Biochemist: The target is an MMB_0454 family protein from Mycoplasmatota: MYYIVRNHSANQAYGVHVNVFKQQIDHLLSKYEYLEVEGSSDVQVTENNNNVKVKVTFRINGNHNVSSVVKELYNGIENIVKLLITSKPENIQLNILN

The starting nanobody, numbered sequentially along its chain, is: QVQLQESGGGLVQAGGSLRLSCAGSGRTSSLGPAAWFRQAPGKEREFVSSIDKSGTQIVYRDSVKGRFTIARDNAANAVYLQMNSLKPEDTAVYYCAALDYETWDIYWGQGTQVTVSS

Predicted complex (target, then binder):
């Protein structure tokens, strides 16, 4: 069973379980002072209620290796989700703004 | 490096109790949220419970809620799982895991066997 989302018409499970993912992902992002995150991380429960999709939009301030930053964030987000539901997220979308 | 070691597993009759411990050693100051997982023979590993670093965000899988209690002691670098009212279906190898905030890797223990007889 996934940690998470109950299959209810009321969507009550989304709020509690999504916030756990968001808290950990936002903490990961905060460790990179050169990232300027637009809004907060966007975590959505998949239609079958057994996984999540993650979207983060951010700007990289200064001269940093974009490939390296993306790899680190992808790995961190993947591991946050694996810790909580045993599975990789269904999707990770990293939107980098200029 | 960080190492995690589970202890406290064993054989117990249905309705009984066990307390699992997960001791961290090495560079444990950067460890964040921790979790217990379990895996029965022929089944996929499944989530049991998690606890964040502060101990305020706790989650249980539904089938153990009310019977199992997760706790942690950050000064001792330890995470615990109190298992009460055990059932044969709780039989599994139990693993602890923790997320390292420095590397964002998950460290896993070696597992401890819990066997619940009827």
């Amino acid at each position: 069973m996934y940690y998470i989302v109950r299959n209810h018409s009321a969507n009550q499970a989304y709020g509690v379980h999504v916030n756990v993912f968001k808290q950990q992902i936002d903490h990961l992002l905060s460790k990179y002072e050169y990232l300027e995150v637009e809004g907060s991380s966007d975590v959505q429960v998949t239609e079958n209620n057994n996984n999540v999709k993650v979207k983060v939009t951010f700007r990289i301030n200064g001269n940093h290796n974009v490939s390296s930053v993306v790899k680190e964030l992808y790995n961190g987000i993947e591991n946050i989700v694996k810790l909580l539901i045993t599975s990789k997220p269904e999707n990770i979308q990293l939107n980098i703004l200029n | 490096q960080v190492q995690l070691q589970e202890s406290g597993g064993g054989l117990v009759q249905a309705g009984g109790s066990l307390r699992l411990s997960c001791a961290g050693s090495g560079r444990t100051s950067s460890l964040g949220p921790a979790a217990w997982f379990r895996q029965a023979p022929g089944k996929e590993r499944e989530f049991v419970s998690s606890i964040d670093k502060s101990g305020t965000q706790i989650v249980y899988r539904d089938s153990v809620k009310g019977r199992f209690t997760i706790a942690r002691d950050n000064a001792a670098n330890a995470v615990y799982l109190q298992m009460n009212s055990l059932k044969p279906e709780d039989t599994a190898v139990y693993y602890c895991a923790a997320l390292d905030y420095e590397t964002w890797d998950i460290y896993w223990g070696q597992g401890t066997q819990v066997t619940v007889s009827s």

Structural biologist: All structures and effects here are computational predictions, judged at the interface rather than measured.

Biochemist: The first mutant has isoleucine in place of Ala34 in CDR1 and glutamate in place of Asp105 in CDR3. Ala34 makes no lasting contact, and Asp105 only brushes the target's Asn75 and Asn79. What happens?

Structural biologist: Computed binding goes up, so this becomes the parent, the design that new mutants are built on and compared with. Ile34 stays out of contact, while Glu105 hydrogen-bonds to Asn75, probably through its longer reach. The binder's Asp62 and Leu99 also gain contact with target Ala13 and Ile80, respectively. Neither mutation can take sole credit.

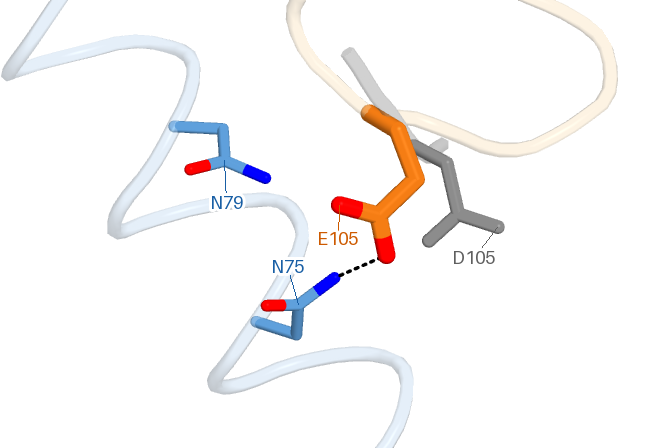
Glutamate (orange) in place of Asp105 (gray), with target Asn75 and Asn79 (blue). Dashes in these pictures mark polar contacts in a single prediction; the discussion ignores those that don't recur across predictions.

Biochemist: What about phenylalanine in place of Ala35 and tyrosine in place of Leu99? In CDR1, Ala35 rests against target Leu83; in CDR3, Leu99 meets target Asn79 and Ile80.

Structural biologist: The predicted effect is strongly negative, with no reliable binding pose. Either ring might crowd this closely fitted helical surface.

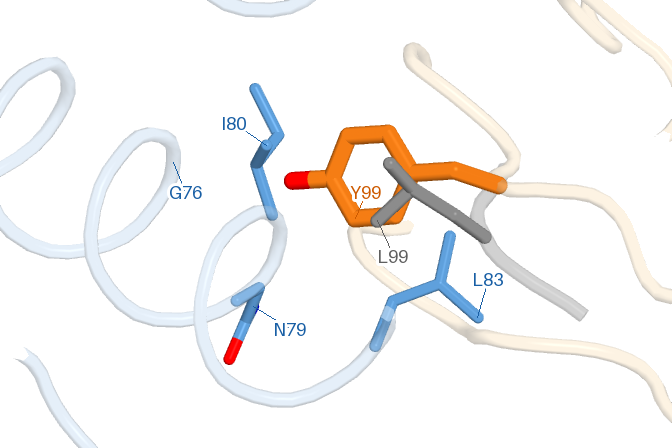
Tyrosine in place of Leu99, with target Asn79, Ile80 and Leu83.

Biochemist: And isoleucine in place of Pro33, a CDR1 residue touching target Gln24 and Leu83, with alanine in place of Leu99?

Structural biologist: Computed binding goes down sharply, and the pose is uncertain. Losing proline may loosen the loop, or alanine may fall short of target Ile80.

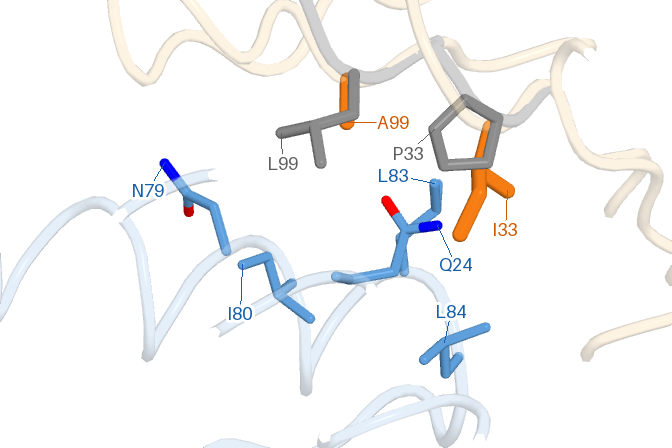
Isoleucine in place of Pro33 and alanine in place of Leu99, overlaid on the parent's pose near target Gln24, Ile80 and Leu83.

Biochemist: Trp104 in CDR3 lies against target His27, Leu28 and Ile80, and its backbone hydrogen-bonds to Asn79. What does asparagine in place of Trp104 do?

Structural biologist: This mutant is expected to be a much weaker binder, and no dependable pose emerges. In this parent, apparently, nothing makes up for the ring's lost packing.

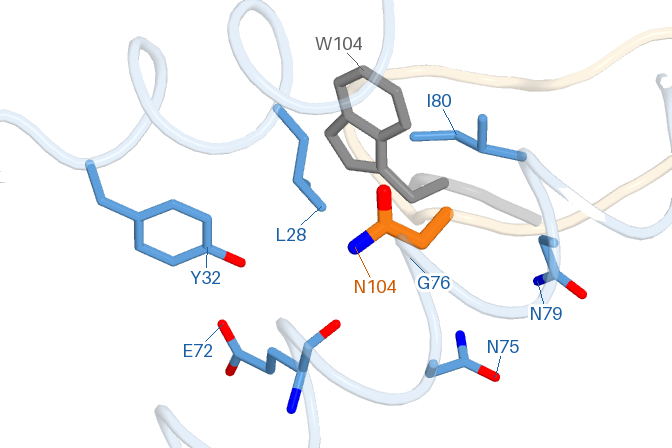
Asparagine in place of Trp104, overlaid on the parent's pose near target Leu28, Asn79 and Ile80.

Biochemist: Take serine in place of Leu99 with aspartate in place of Tyr101. That CDR3 tyrosine hydrogen-bonds to target Gln24 and leans on His27.

Structural biologist: The predicted effect is heavily negative, leaving the placement unresolved. Both replacements are short and polar, so they probably give up buried nonpolar surface.

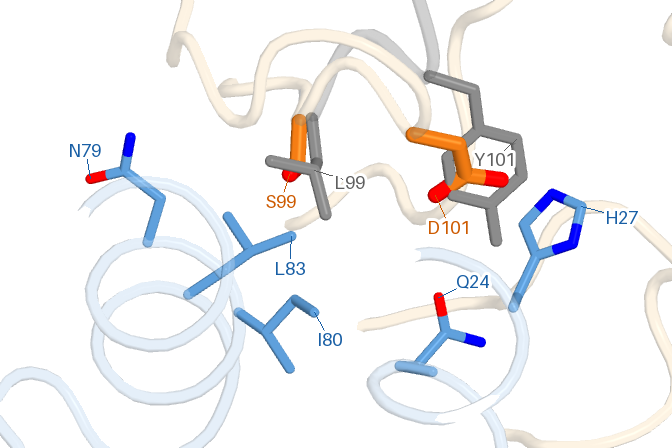
Serine in place of Leu99 and aspartate in place of Tyr101, overlaid on the parent's pose near target Gln24, His27 and Ile80.

Biochemist: How about leucine in place of Ile106, the CDR3 residue against target Asn79 and Leu83?

Structural biologist: Computed binding goes down. Leucine keeps those partners and adds Lys82, while the backbone of binder Glu102 gains a hydrogen bond to target Lys31. The contacts don't explain the loss, though isoleucine's branching near the backbone may fit better.

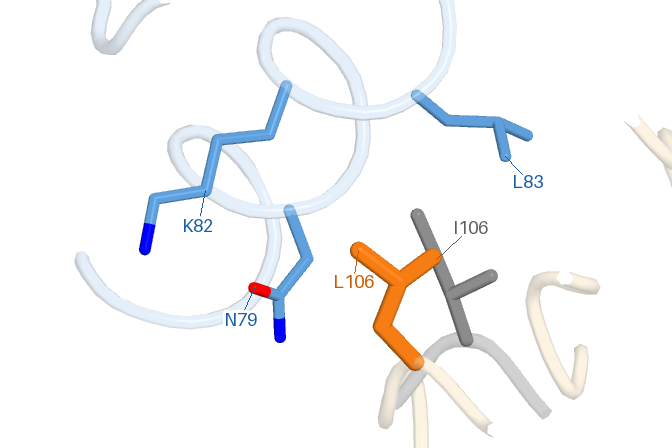
Leucine in place of Ile106, with target Asn79, Lys82 and Leu83.

Biochemist: And phenylalanine in place of Ile106, at that same spot?

Structural biologist: It is expected to be a far weaker binder, with no trustworthy pose. All three side chains are hydrophobic, so shape seems to matter, and the ring may be too bulky.

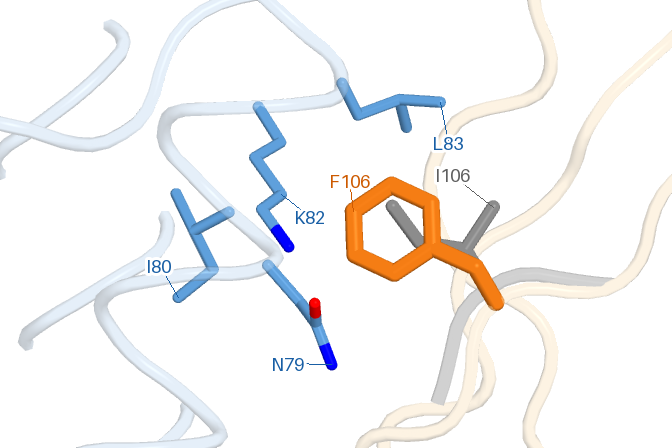
Phenylalanine in place of Ile106, overlaid on the parent's pose near target Asn79, Lys82 and Leu83.

Biochemist: What about asparagine in place of Tyr101, the partner of target Gln24 and His27, on its own?

Structural biologist: Computed binding goes down steeply, and the pose is unsettled. Asparagine can hydrogen-bond, but probably lacks tyrosine's reach and the broad face it offers His27.

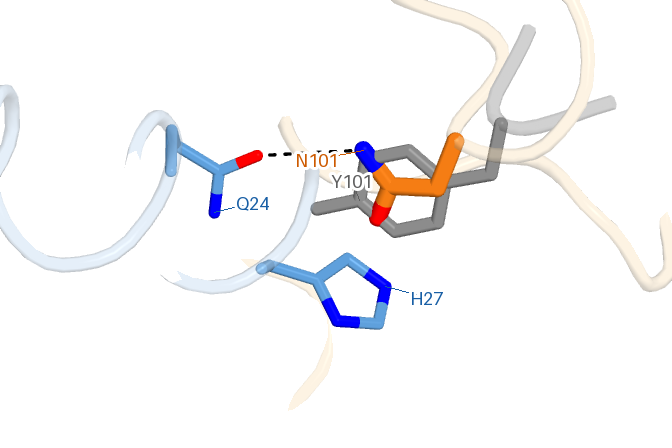
Asparagine in place of Tyr101, with target Gln24 and His27.

Biochemist: In CDR2, Gln57 hydrogen-bonds to target Gln23. Suppose we have leucine in place of Gln57.

Structural biologist: The predicted effect is strongly negative. Leucine touches target Val20 but cannot make the hydrogen bond, which suggests that the amide pairing is worth more than this nonpolar contact.

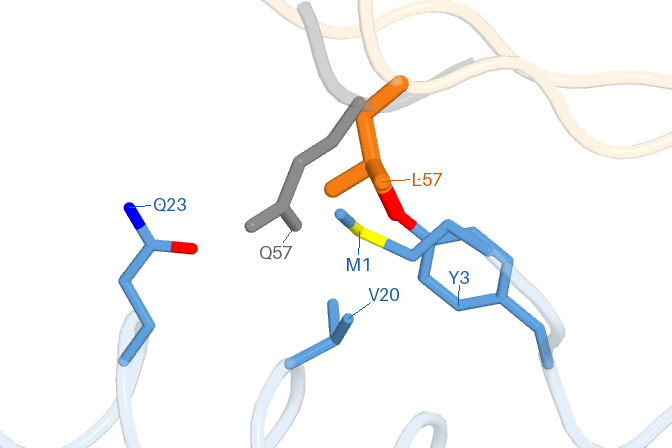
Leucine in place of Gln57, with target Val20 and Gln23.

Biochemist: Now aspartate in place of Tyr101 and serine in place of Ile106, changing the residues that face target Gln24 and His27, and Asn79 and Leu83?

Structural biologist: That mutant is expected to be a much weaker binder, and it cannot be placed reliably. Lost packing at either site could be responsible.

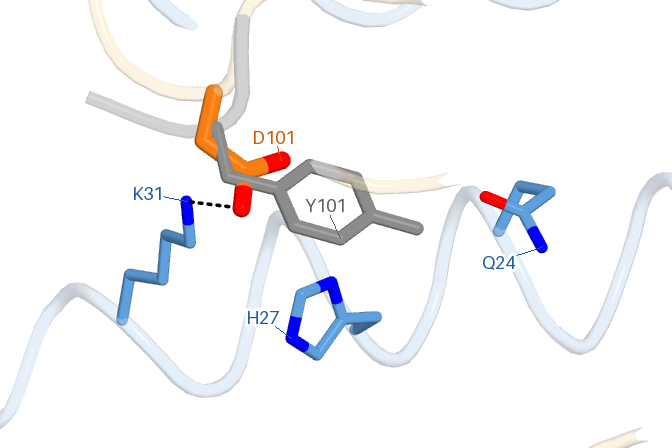
Aspartate in place of Tyr101, with target Gln24, His27 and Lys31.

Biochemist: What about tyrosine in place of Trp104, whose ring covers target His27, Leu28 and Ile80?

Structural biologist: Computed binding goes up, making this the parent. Tyrosine contacts Leu28, Gly76 and Ile80, keeps the backbone bond to Asn79, and hydrogen-bonds to His27 and the Leu28 backbone. Binder Glu102 also gains a backbone hydrogen bond to target Lys31. The site seems to reward polar bonds added to packing.

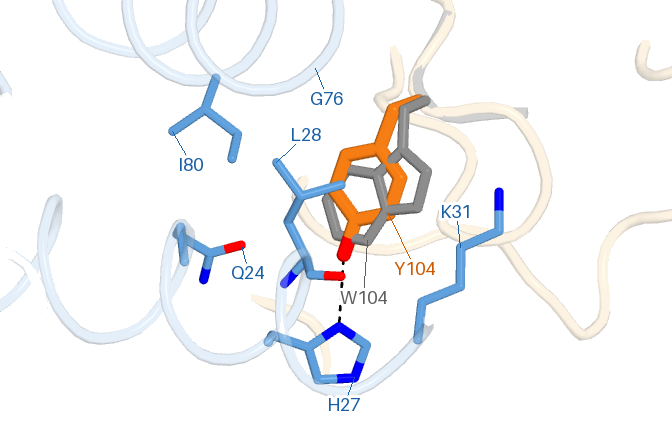
Tyrosine in place of Trp104, with target His27, Leu28, Gly76 and Ile80.

Biochemist: Then arginine in place of Tyr104, which has those bonds to target His27 and Leu28?

Structural biologist: The predicted effect is severely negative, with no credible pose. A long, positively charged side chain may fit poorly beside target Leu28, Ile80 and Lys31.

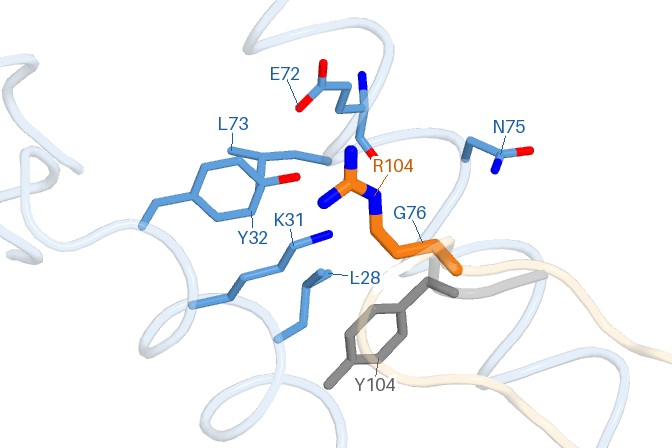
Arginine in place of Tyr104, overlaid on the parent's pose near target Leu28, Lys31 and Gly76.

Biochemist: Consider arginine in place of Gln57 and phenylalanine in place of Tyr101. Gln57 touches target Val20 and bonds to Gln23, while Tyr101 still engages Gln24 and His27.

Structural biologist: Computed binding goes far down, and the pose is doubtful. Arginine may disrupt the Gln23 pairing, and phenylalanine lacks the hydroxyl for Gln24, but their effects can't be separated.

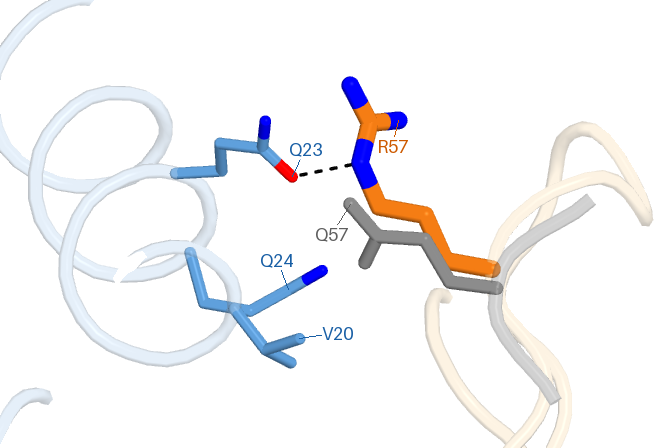
Arginine in place of Gln57, with target Val20, Gln23 and Gln24.

Biochemist: And methionine in place of Ala97, which grazes target Leu83 from the base of CDR3, with serine in place of Tyr101?

Structural biologist: The mutant is expected to be a far weaker binder, lacking a convincing pose. Losing the ring against target His27 could suffice, so methionine's effect is unclear.

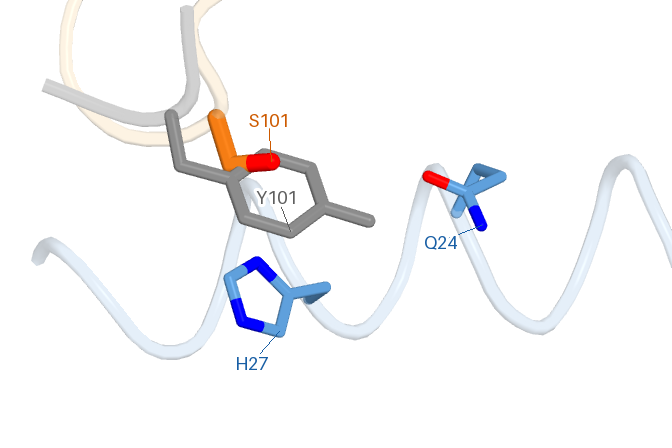
Serine in place of Tyr101, overlaid on the parent's pose near target Gln24 and His27.

Biochemist: What about proline in place of Val59, with arginine in place of Tyr104? In CDR2, Val59 skims the target strand from Tyr14 to Val16.

Structural biologist: The predicted effect is strongly negative, and the placement is uncertain. Arginine alone has that effect, so this says little about proline.

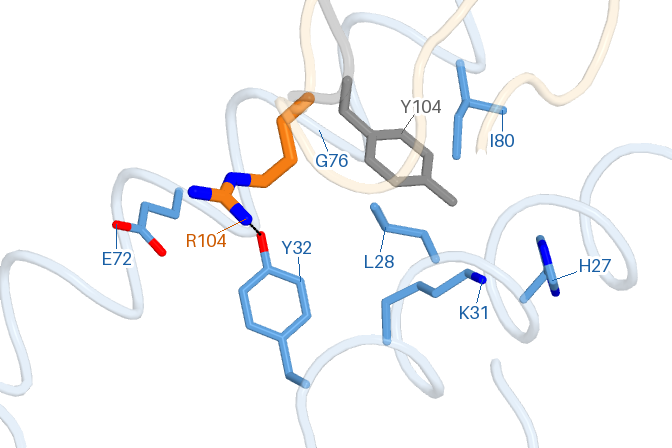
Arginine in place of Tyr104, with target His27, Leu28 and Ile80.

Biochemist: Thr103 in CDR3 just reaches target Lys31. What does aspartate in place of Thr103 do?

Structural biologist: Computed binding goes up, and this becomes the parent. Aspartate only brushes Lys31 and Asn75, so direct contacts don't explain the gain. Attraction to the lysine's positive charge may help.

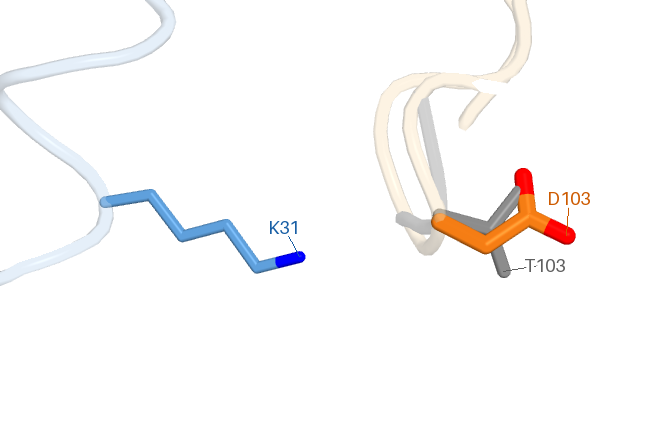
Aspartate in place of Thr103, with target Lys31.

Biochemist: Next door, the Glu102 backbone hydrogen-bonds to target Lys31. What about aspartate in place of Glu102?

Structural biologist: The predicted effect is about neutral, so the parent keeps glutamate. The backbone bond and negative charge both remain, which is probably why length matters little.

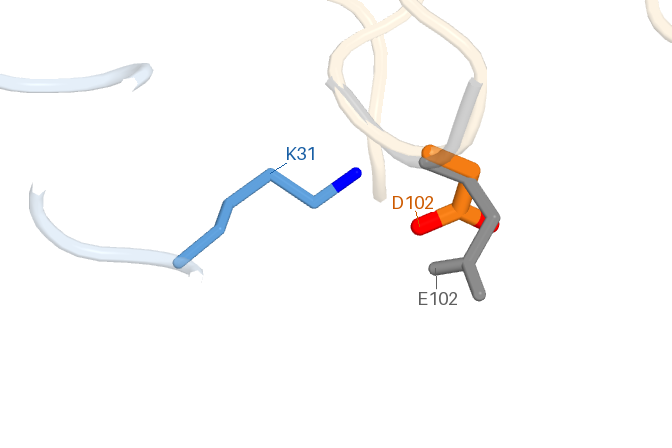
Aspartate in place of Glu102, with target Lys31.

Biochemist: And glycine in place of Asp52 with asparagine in place of Tyr104? In CDR2, Asp52 hardly meets target Gln24. Tyr104 contacts target Leu28, Gly76 and Ile80, and bonds to the Leu28 backbone and Asn79.

Structural biologist: This mutant is expected to be a stronger binder and is kept. Gly52 still only grazes Gln24. Asn104 touches Gly76 and hydrogen-bonds to Tyr32 and the Glu72 backbone, while its own backbone bonds to Asn75 and Asn79. The binder's Lys53, Gln57 and Val59 gain contacts with target His27, Gln24 and Tyr14, respectively. Binder Arg61 leaves target Gln12, and the bonds from Tyr101 to Gln24 and Glu102 to Lys31 disappear.

Asparagine here has a strongly negative predicted effect in the earlier parent, so context seems decisive. Gly52, Asp103 or both may let the loops settle where asparagine finds polar partners.

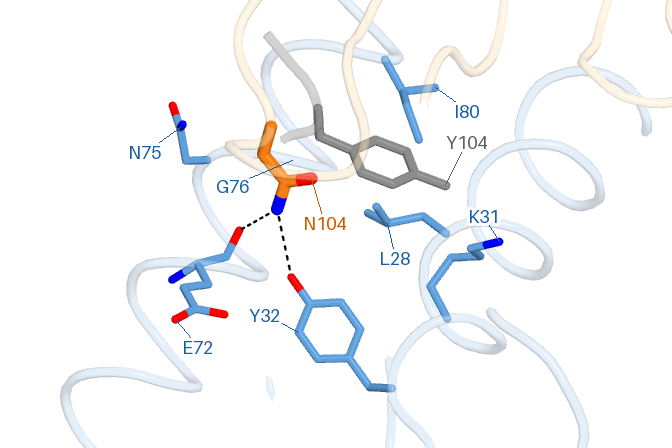
Asparagine in place of Tyr104, with target Tyr32, Glu72, Asn75 and Gly76.

Biochemist: Which design is best overall?

Structural biologist: That last mutant, carrying Ile34, Gly52, Asp103, Asn104 and Glu105. It is expected to be a much stronger binder than the starting nanobody, with a confidently modelled interface. Its sequence is: QVQLQESGGGLVQAGGSLRLSCAGSGRTSSLGPIAWFRQAPGKEREFVSSIGKSGTQIVYRDSVKGRFTIARDNAANAVYLQMNSLKPEDTAVYYCAALDYEDNEIYWGQGTQVTVSS

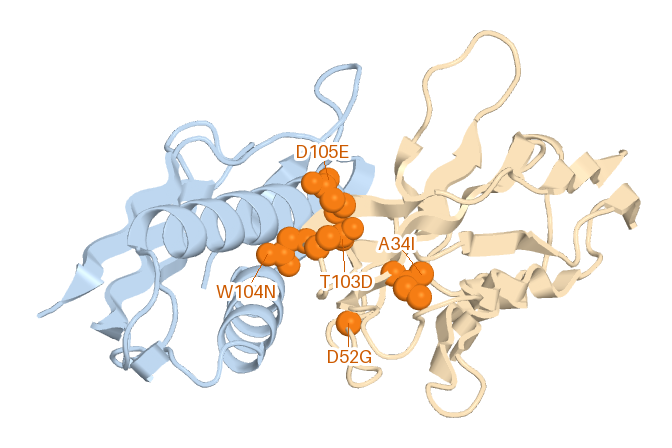
The final complex, with the target pale blue, the binder pale orange and side chains that differ from the start as orange spheres.

Biochemist: So what does this target want from a binder?

Structural biologist: The predictions favor closely fitted nonpolar side chains over the target helix bearing Asn79, Ile80 and Leu83. The binder supplies Pro33, Ala35, Phe37, Leu99 and Ile106, though only Ile106 is varied alone. Its Phe47, Val59 and Asp62 cover the target strand around Ala13 and Tyr14.

They also favor binder Tyr101 against target His27, glutamine at 57 to pair with target Gln23, and acidic residues at 103 and 105 near target Lys31 and Asn75. Position 102 accepts either acid. Position 104 suits tyrosine, combining packing with hydrogen bonds, or asparagine in the design with Gly52 and Asp103.

The predictions argue against arginine at 104, leucine at 57, leucine or phenylalanine at 106, and short polar residues at 101. Every mutant replacing Leu99 also loses computed binding, although each carries a second mutation.